User: The target is the transcription regulator PadR N-terminal domain-containing protein from unclassified Theionarchaea.

Target sequence: MEGTEFLLLLIGSLEGTIEGEARLQKLTFLATAEYKIQLPFEFARSSYGPYSGEIQYSLKEMESAGLLKEEAEEYISIFTLTEEGKREFNKIKRKFPSENERINNLIERFGRKRIHDILSYIYGRYMKPREEDVIAHDVS

Starting minibinder: DEDDEELSFFLFSSPDMARDGEDGEKFRELLRRYREARAAGNKEEQEKLEQALFDVLDEVARRRFERRRR

Modelled complex:
Amino acid sequence: MEGTEFLLLLIGSLEGTIEGEARLQKLTFLATAEYKIQLPFEFARSSYGPYSGEIQYSLKEMESAGLLKEEAEEYISIFTLTEEGKREFNKIKRKFPSENERINNLIERFGRKRIHDILSYIYGRYMKPREEDVIAHDVS
Amino acid sequence: DEDDEELSFFLFSSPDMARDGEDGEKFRELLRRYREARAAGNKEEQEKLEQALFDVLDEVARRRFERRRR
């Protein structure tokens, strides 16, 4: 499925809004890595989990097409589907019933978790510390 | 508090955290506000600031990605 189609499904299934790009990035990683949705996003390793610049390009494409708007609150960005974005979400939902079911399962498990809990899960299951990252981890 | 220690691990355990300039100043200010909200028991503010802290870290990752493409 295309990147914009996936983001419509994800944000639409979160009732049309998501707070923070980092949450979007990490949920999208889990969609491909754990829930096996085939996506065109290439993830690079960062010190704070996986990151894909293609997700940002897809968000900008959706804004240009009038499907999404980004609004800044005091501390974070909020991404909200427009009315046209919601109509497109309903079409995509019917086009991809299997992926929609997998996204609903993802959201049920991770959609309400704090971002650091999501990252802790990803780090422990999908990532090893880079050998060049020599940092003391005595945090207890 | 175990949650605070895990958050500190993620926020301070990377060379990206030693960054100077505008990103570093923004990150440190948000972290200061996070700690104040936690001390006051303001869970809603804590969660908003936590989200904002990780958004700043992704902004740093985005800028690294953009530099590689040049």

Reply: All structures and outcomes here come from computation, not from experiment.

User: What does D3M+L11F do to the binder?

Reply: It ranks about the same, so the starting design stays. In the first helix, binder Asp3 forms a salt bridge with target Arg114, whereas Met3 rests against target His116, perhaps an even trade. Binder position 11 makes no lasting contact either way.

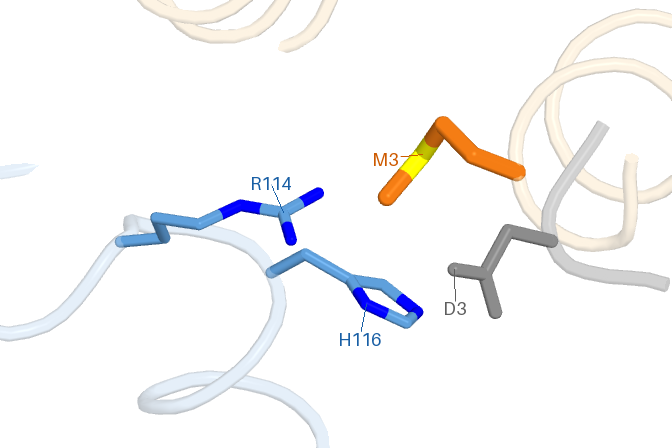
D3M near target Arg114 and His116, with the old binder laid onto the new pose, the old side chain gray, the new orange and target residues blue. In every panel, a dashed line is a polar contact in that particular model; the discussion ignores those that don't recur across predictions.

User: What about D58T?

Reply: The modelled interaction gets stronger, making this the best design so far. In the binder's third helix, Thr58 gives up a salt bridge to target Lys26 but keeps target Ala22 and Tyr51 and adds Glu21. A small neutral side chain may suit that acidic neighbour better than aspartate does.

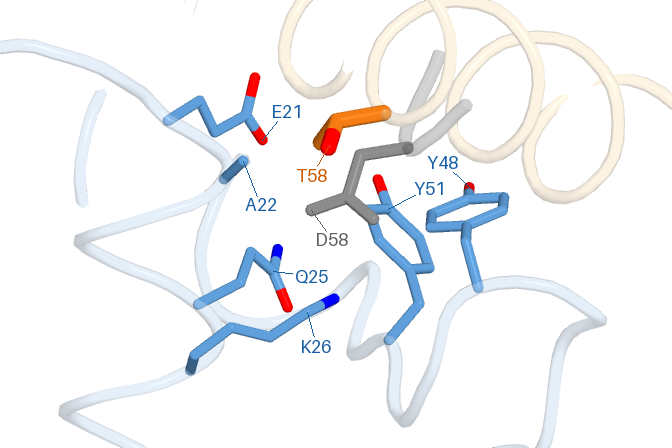
D58T among target Glu21, Ala22, Lys26 and Tyr51.

User: How does D55E+R62M fare?

Reply: It ranks far worse and is dropped. Binder Asp55 had hydrogen-bonded to the backbone of target Glu21, Ala22 and Ser77, while binder Arg62 lay against target Tyr51 and Gln56. The candidate cannot be placed reliably, so its contacts are unknown. Glutamate may be too long for that backbone site.

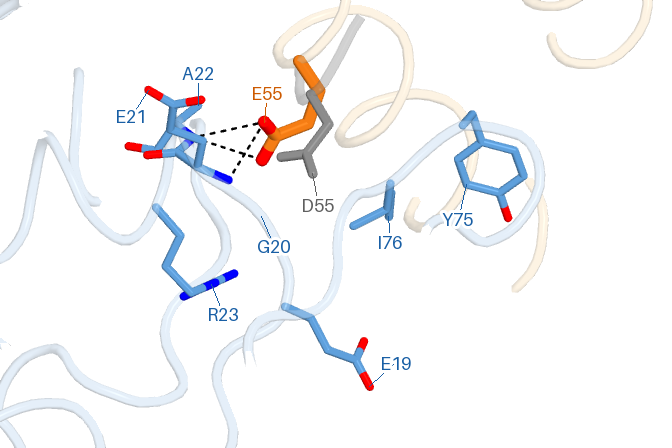
D55E beside target Gly20, Glu21 and Ala22.

User: And K48A+F65H?

Reply: This candidate ranks worse. Binder Ala48 cannot keep lysine's salt bridge to target Glu74. Binder Phe65 covered target Tyr51, Gly53 and Tyr57, while the smaller, more polar histidine reaches only Tyr51. Either loss could be responsible.

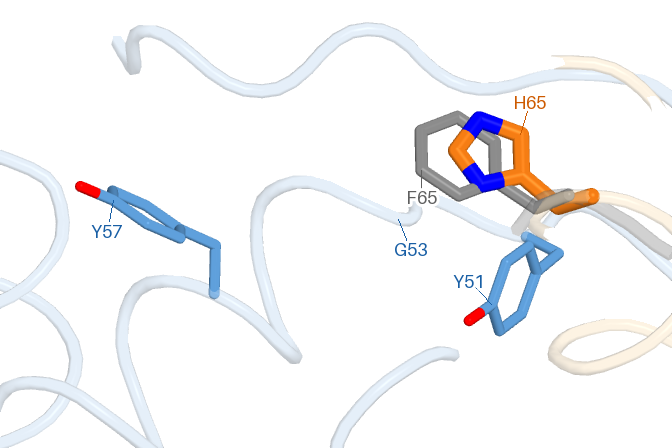
F65H with target Tyr51, Gly53 and Tyr57.

User: What happens with E50Q+Q51I?

Reply: The ranking hardly moves, and neither change is kept. Binder Gln50 trades a salt bridge with target Arg114 for a hydrogen bond to target His116. Binder Ile51 replaces hydrogen bonds to target Glu19 and Arg23 with packing against target Ile76. The old polar contacts seem replaceable.

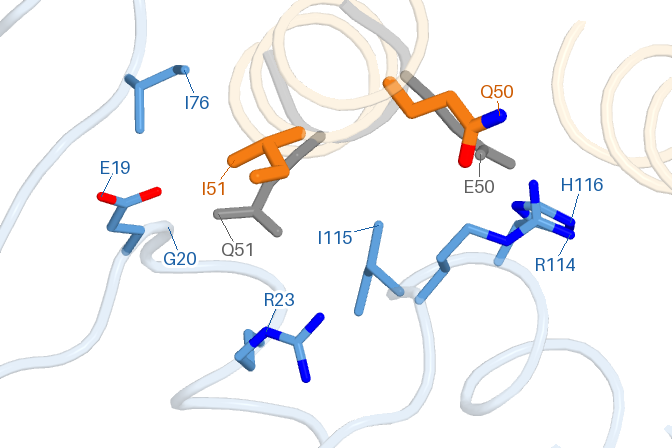
Q51I and E50Q near target Glu19, Arg23, Ile76, Arg114 and His116.

User: D3Y+F10Q?

Reply: The modelled interaction is essentially unchanged, so the D58T design stays. Binder Asp3 only grazed target His116, and binder Phe10 lay against target Ser47. Neither replacement holds a contact, suggesting these positions contribute little.

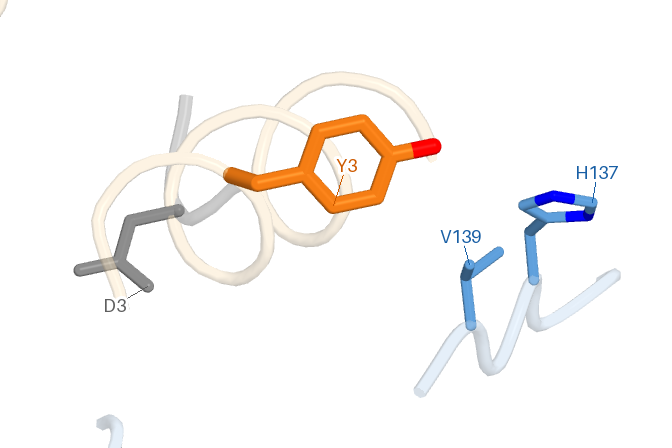
D3Y with target His137 and Val139, the old binder laid onto the new pose.

User: What does R33F+D55K do?

Reply: It weakens the modelled interaction. In the binder's second helix, Phe33 loses arginine's salt bridge to target Glu74. Binder Lys55 still touches target Ile76 but lacks aspartate's backbone hydrogen bonds, and the binder shifts position. Lysine cannot accept bonds from backbone NH groups, which may be part of the cost.

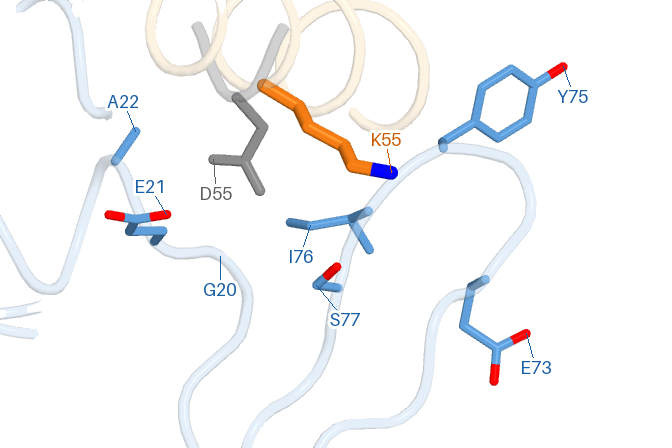
D55K near target Glu21, Ala22, Ile76 and Ser77.

User: And D55Y+V56M?

Reply: This ranks far worse, with no dependable model of the complex. Binder Val56 had only brushed target Tyr75, whereas binder Asp55 fitted against the target backbone. A bulky tyrosine probably cannot fit there, though the methionine may also interfere.

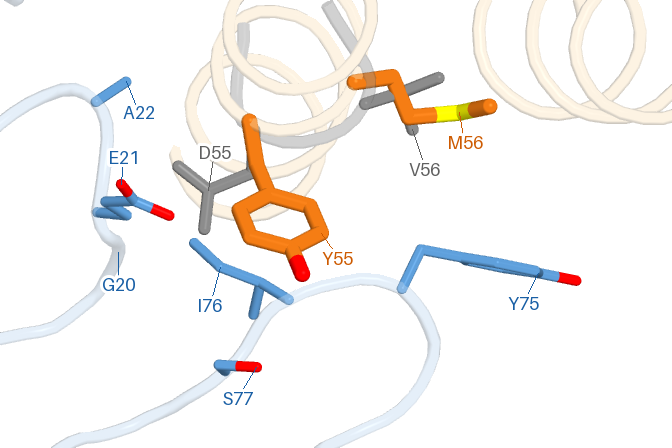
D55Y and V56M beside target Glu21, Ala22, Tyr75 and Ser77.

User: How about Q51N+R62V?

Reply: The candidate ranks worse. The shorter binder Asn51 touches target Ile76 but loses the hydrogen bonds to target Glu19 and Arg23. Binder Val62 retains arginine's partners, target Tyr51 and Gln56. Since the Q51I candidate lost the same bonds and held level, their loss is an incomplete explanation.

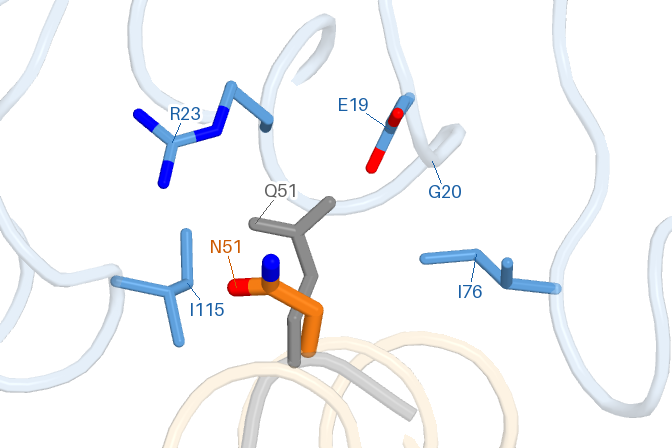
Q51N with target Glu19, Arg23 and Ile76.

User: What comes of D55N+T58E?

Reply: The modelled interaction gets weaker. Binder Asn55 keeps the backbone bonds to target Glu21 and Ala22 but loses the one to Ser77. Binder Glu58 restores the salt bridge with target Lys26, yet puts negative charge beside target Glu21. That repulsion, or the loss of charge at binder position 55, may outweigh the bridge.

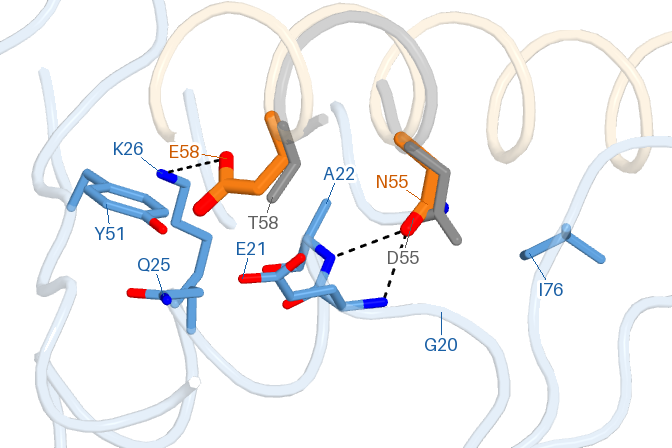
D55N and T58E among target Glu21, Ala22 and Lys26.

User: F9V+F65G?

Reply: It ranks worse. Binder Phe9 only skimmed target His137, and valine makes no lasting contact. Binder Gly65 loses all the ring's packing with target Tyr51, Gly53 and Tyr57. That seems the likelier cause, especially as glycine also tends to destabilize helices.

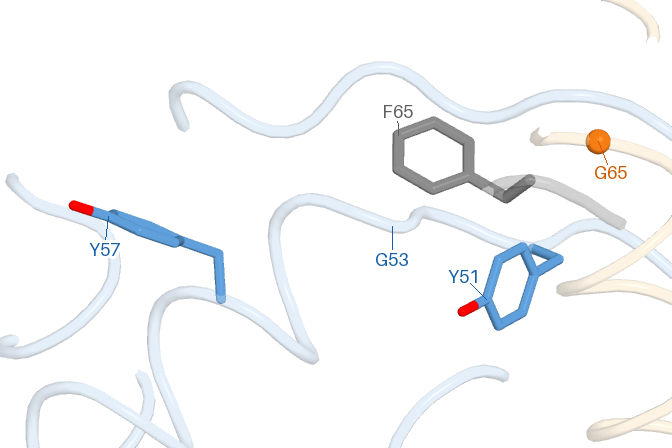
F65G with target Tyr51, Gly53 and Tyr57.

User: What about D3H+R62L?

Reply: The pair ranks worse than the best design so far, still the D58T design. Binder His3 gains packing and a backbone hydrogen bond with target His116. However, binder Leu62 meets target Glu21 and Gln56 instead of Tyr51 and Gln56, and binder Thr58 also leaves target Tyr51. Poorer coverage of that tyrosine may be the cost.

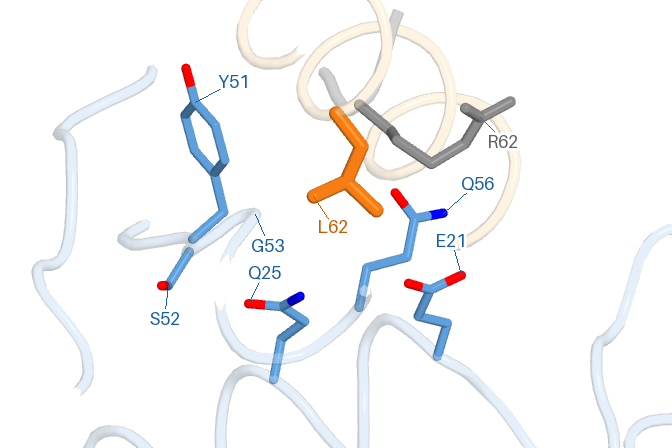
R62L near target Glu21, Tyr51 and Gln56.

User: How does F10M+S13R+K48S+E50N do?

Reply: It ranks far worse and yields no trustworthy placement. The changes remove the salt bridges from binder Lys48 and Glu50 to target Glu74 and Arg114, plus the binder Phe10 ring beside target Ser47. Binder Ser13 had no regular partner. Other candidates lost these contacts at little cost, so no single loss explains the drop.

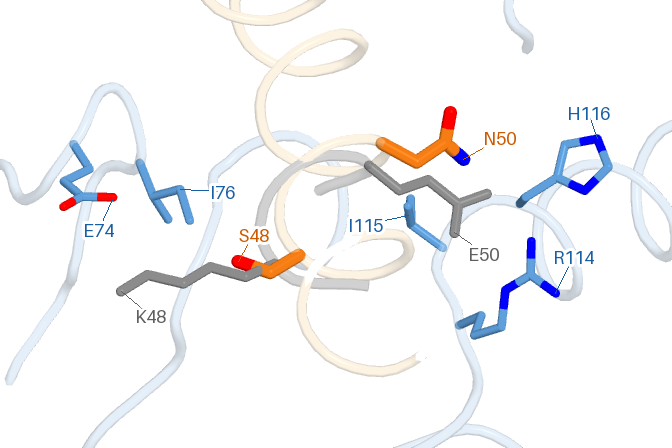
E50N and K48S near target Glu74 and Arg114, the variant laid onto the earlier design's pose.

User: And F9Y+F12Y?

Reply: It ranks about level and is not carried forward. Binder position 9 goes from grazing target His137 to grazing target Ser47, Tyr48 and Tyr123, while binder position 12 stays unengaged. The added hydroxyls apparently find little to do.

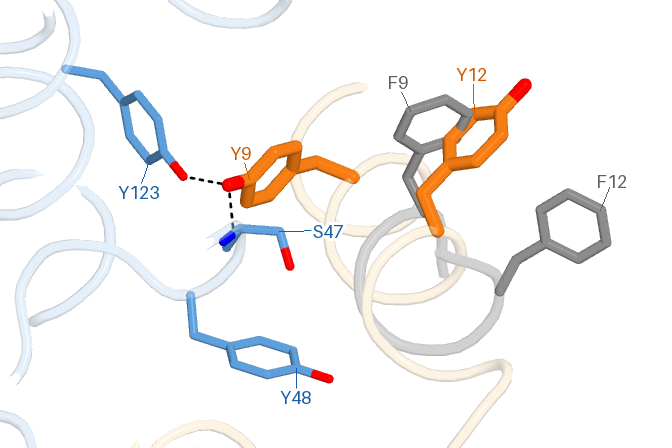
F9Y and F12Y with target Ser47, Tyr48 and Tyr123, the old binder laid onto the new pose.

User: What does D1S+F65W do?

Reply: It ranks better and becomes the best design so far. Binder Trp65 keeps target Tyr51 and Gly53, leaves Tyr57, and reaches Ala44 and Ser52. Binder position 1 holds no contact before or after, so the broader ring is the likelier contributor, though it is not tested alone.

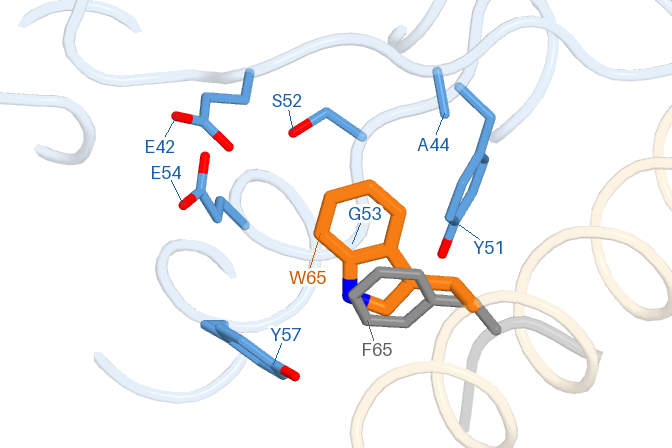
F65W among target Ala44, Tyr51, Ser52, Gly53 and Tyr57.

User: F12R+A61D?

Reply: The modelled interaction strengthens, and both changes are kept. Binder Ala61 touched only target Tyr51, while Asp61 also reaches target Ser46 and Tyr48, plausibly filling space along that loop. Binder Arg12 loses phenylalanine's faint contact with target Ser47, and its share of the gain is unclear.

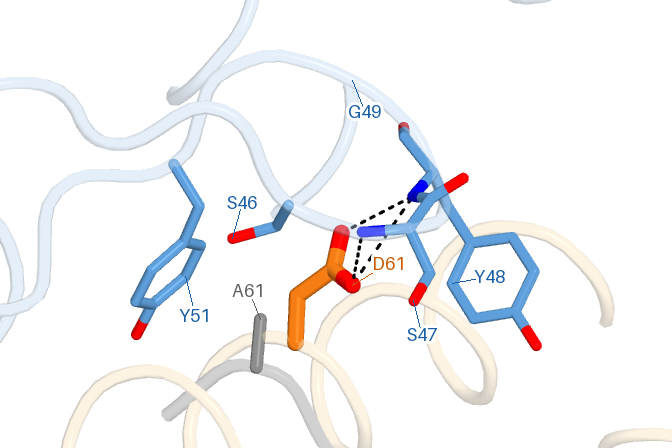
A61D beside target Ser46, Tyr48 and Tyr51.

User: What happens with E45A+E50D+D61Q+R62H?

Reply: This candidate ranks better, and all its changes carry forward. Binder Gln61 still lies against target Tyr48 and Tyr51, and now hydrogen-bonds to target Ser46 and the Gly49 backbone. Binder His62 adds hydrogen bonds to target Tyr51 and Gln56, where arginine only packed. Binder Asp50 loses the salt bridge to target Arg114, and binder position 45 remains unengaged. The new hydrogen bonds probably help, but their effects cannot be separated.

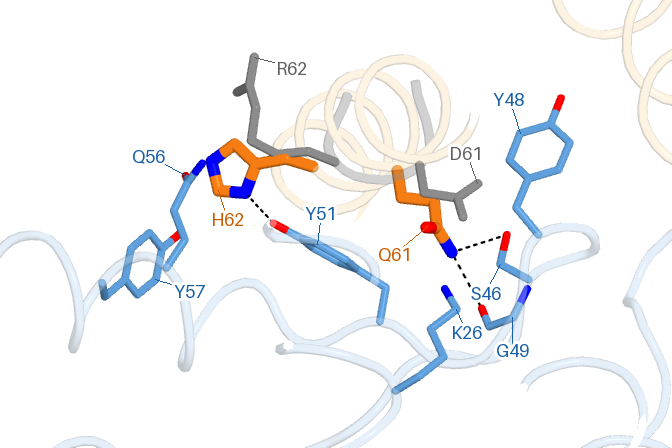
D61Q and R62H with target Ser46, Gly49, Tyr51 and Gln56.

User: How about E5D+R19Y?

Reply: The modelled interaction gets weaker. Binder Asp5 loses glutamate's light touch on target His116, and binder position 19 has no lasting partner either way. Contacts elsewhere come and go without clearly explaining the result.

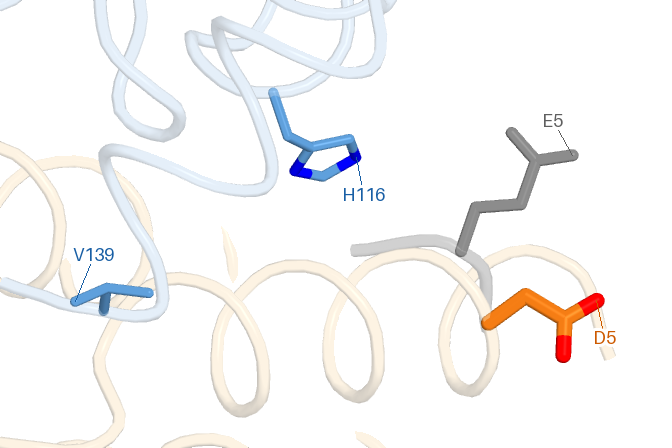
E5D with target His116 and Val139.

User: And E6H+R68E?

Reply: It ranks worse. Binder His6 stays against target His116 but replaces glutamate's salt bridge to target Arg114 with a hydrogen bond. Binder position 68 holds no contact in either form, so the lost charge pairing is a plausible cause.

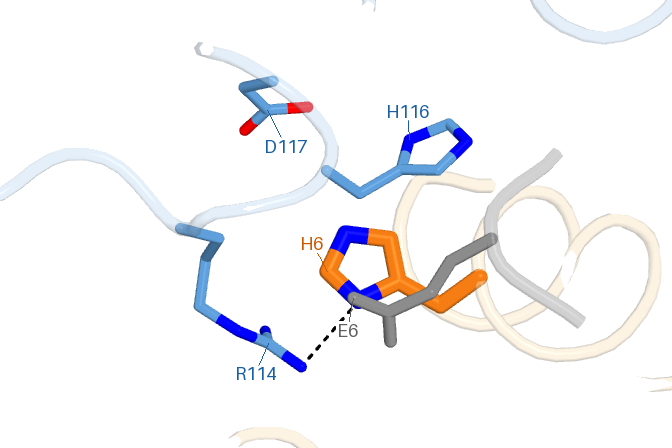
E6H near target Arg114, His116 and Asp117.

User: Which design is best overall, and what does this target want?

Reply: The best carries D1S+F12R+E45A+E50D+D58T+A61Q+R62H+F65W. It ranks far better than the start, and its interface is predicted with confidence.

Final sequence: SEDDEELSFFLRSSPDMARDGEDGEKFRELLRRYREARAAGNKEAQEKLDQALFDVLTEVQHRRWERRRR

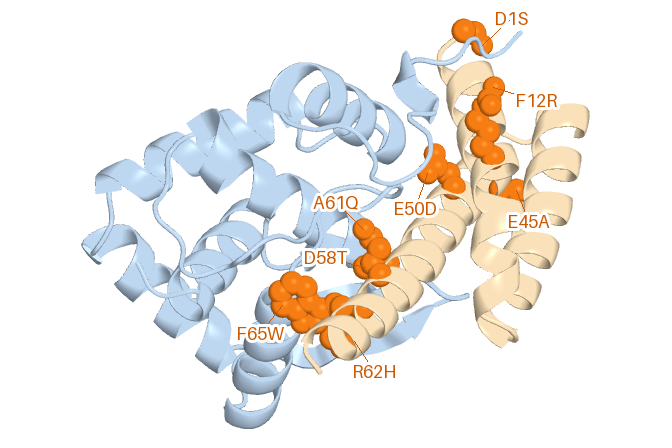
The whole final complex, with the target pale blue, the binder pale orange and side chains that differ from the start as orange spheres.

The predictions favor an interface carried by the binder's third helix. They point to aspartate at binder position 55, bonded to the backbone of target Glu21, Ala22 and Ser77, and a small neutral threonine at 58. Around target Tyr51, they favor side chains that both pack and hydrogen-bond, binder Gln61 and His62, followed by a large aromatic at 65. At the edge, acidic binder Glu6 suits target Arg114. Only D58T is tested alone, so the other preferences are inferred from combined changes.

The predictions argue against replacing binder Asp55, putting negative charge at 58, shrinking the ring at 65, or using a purely hydrophobic side chain at 62.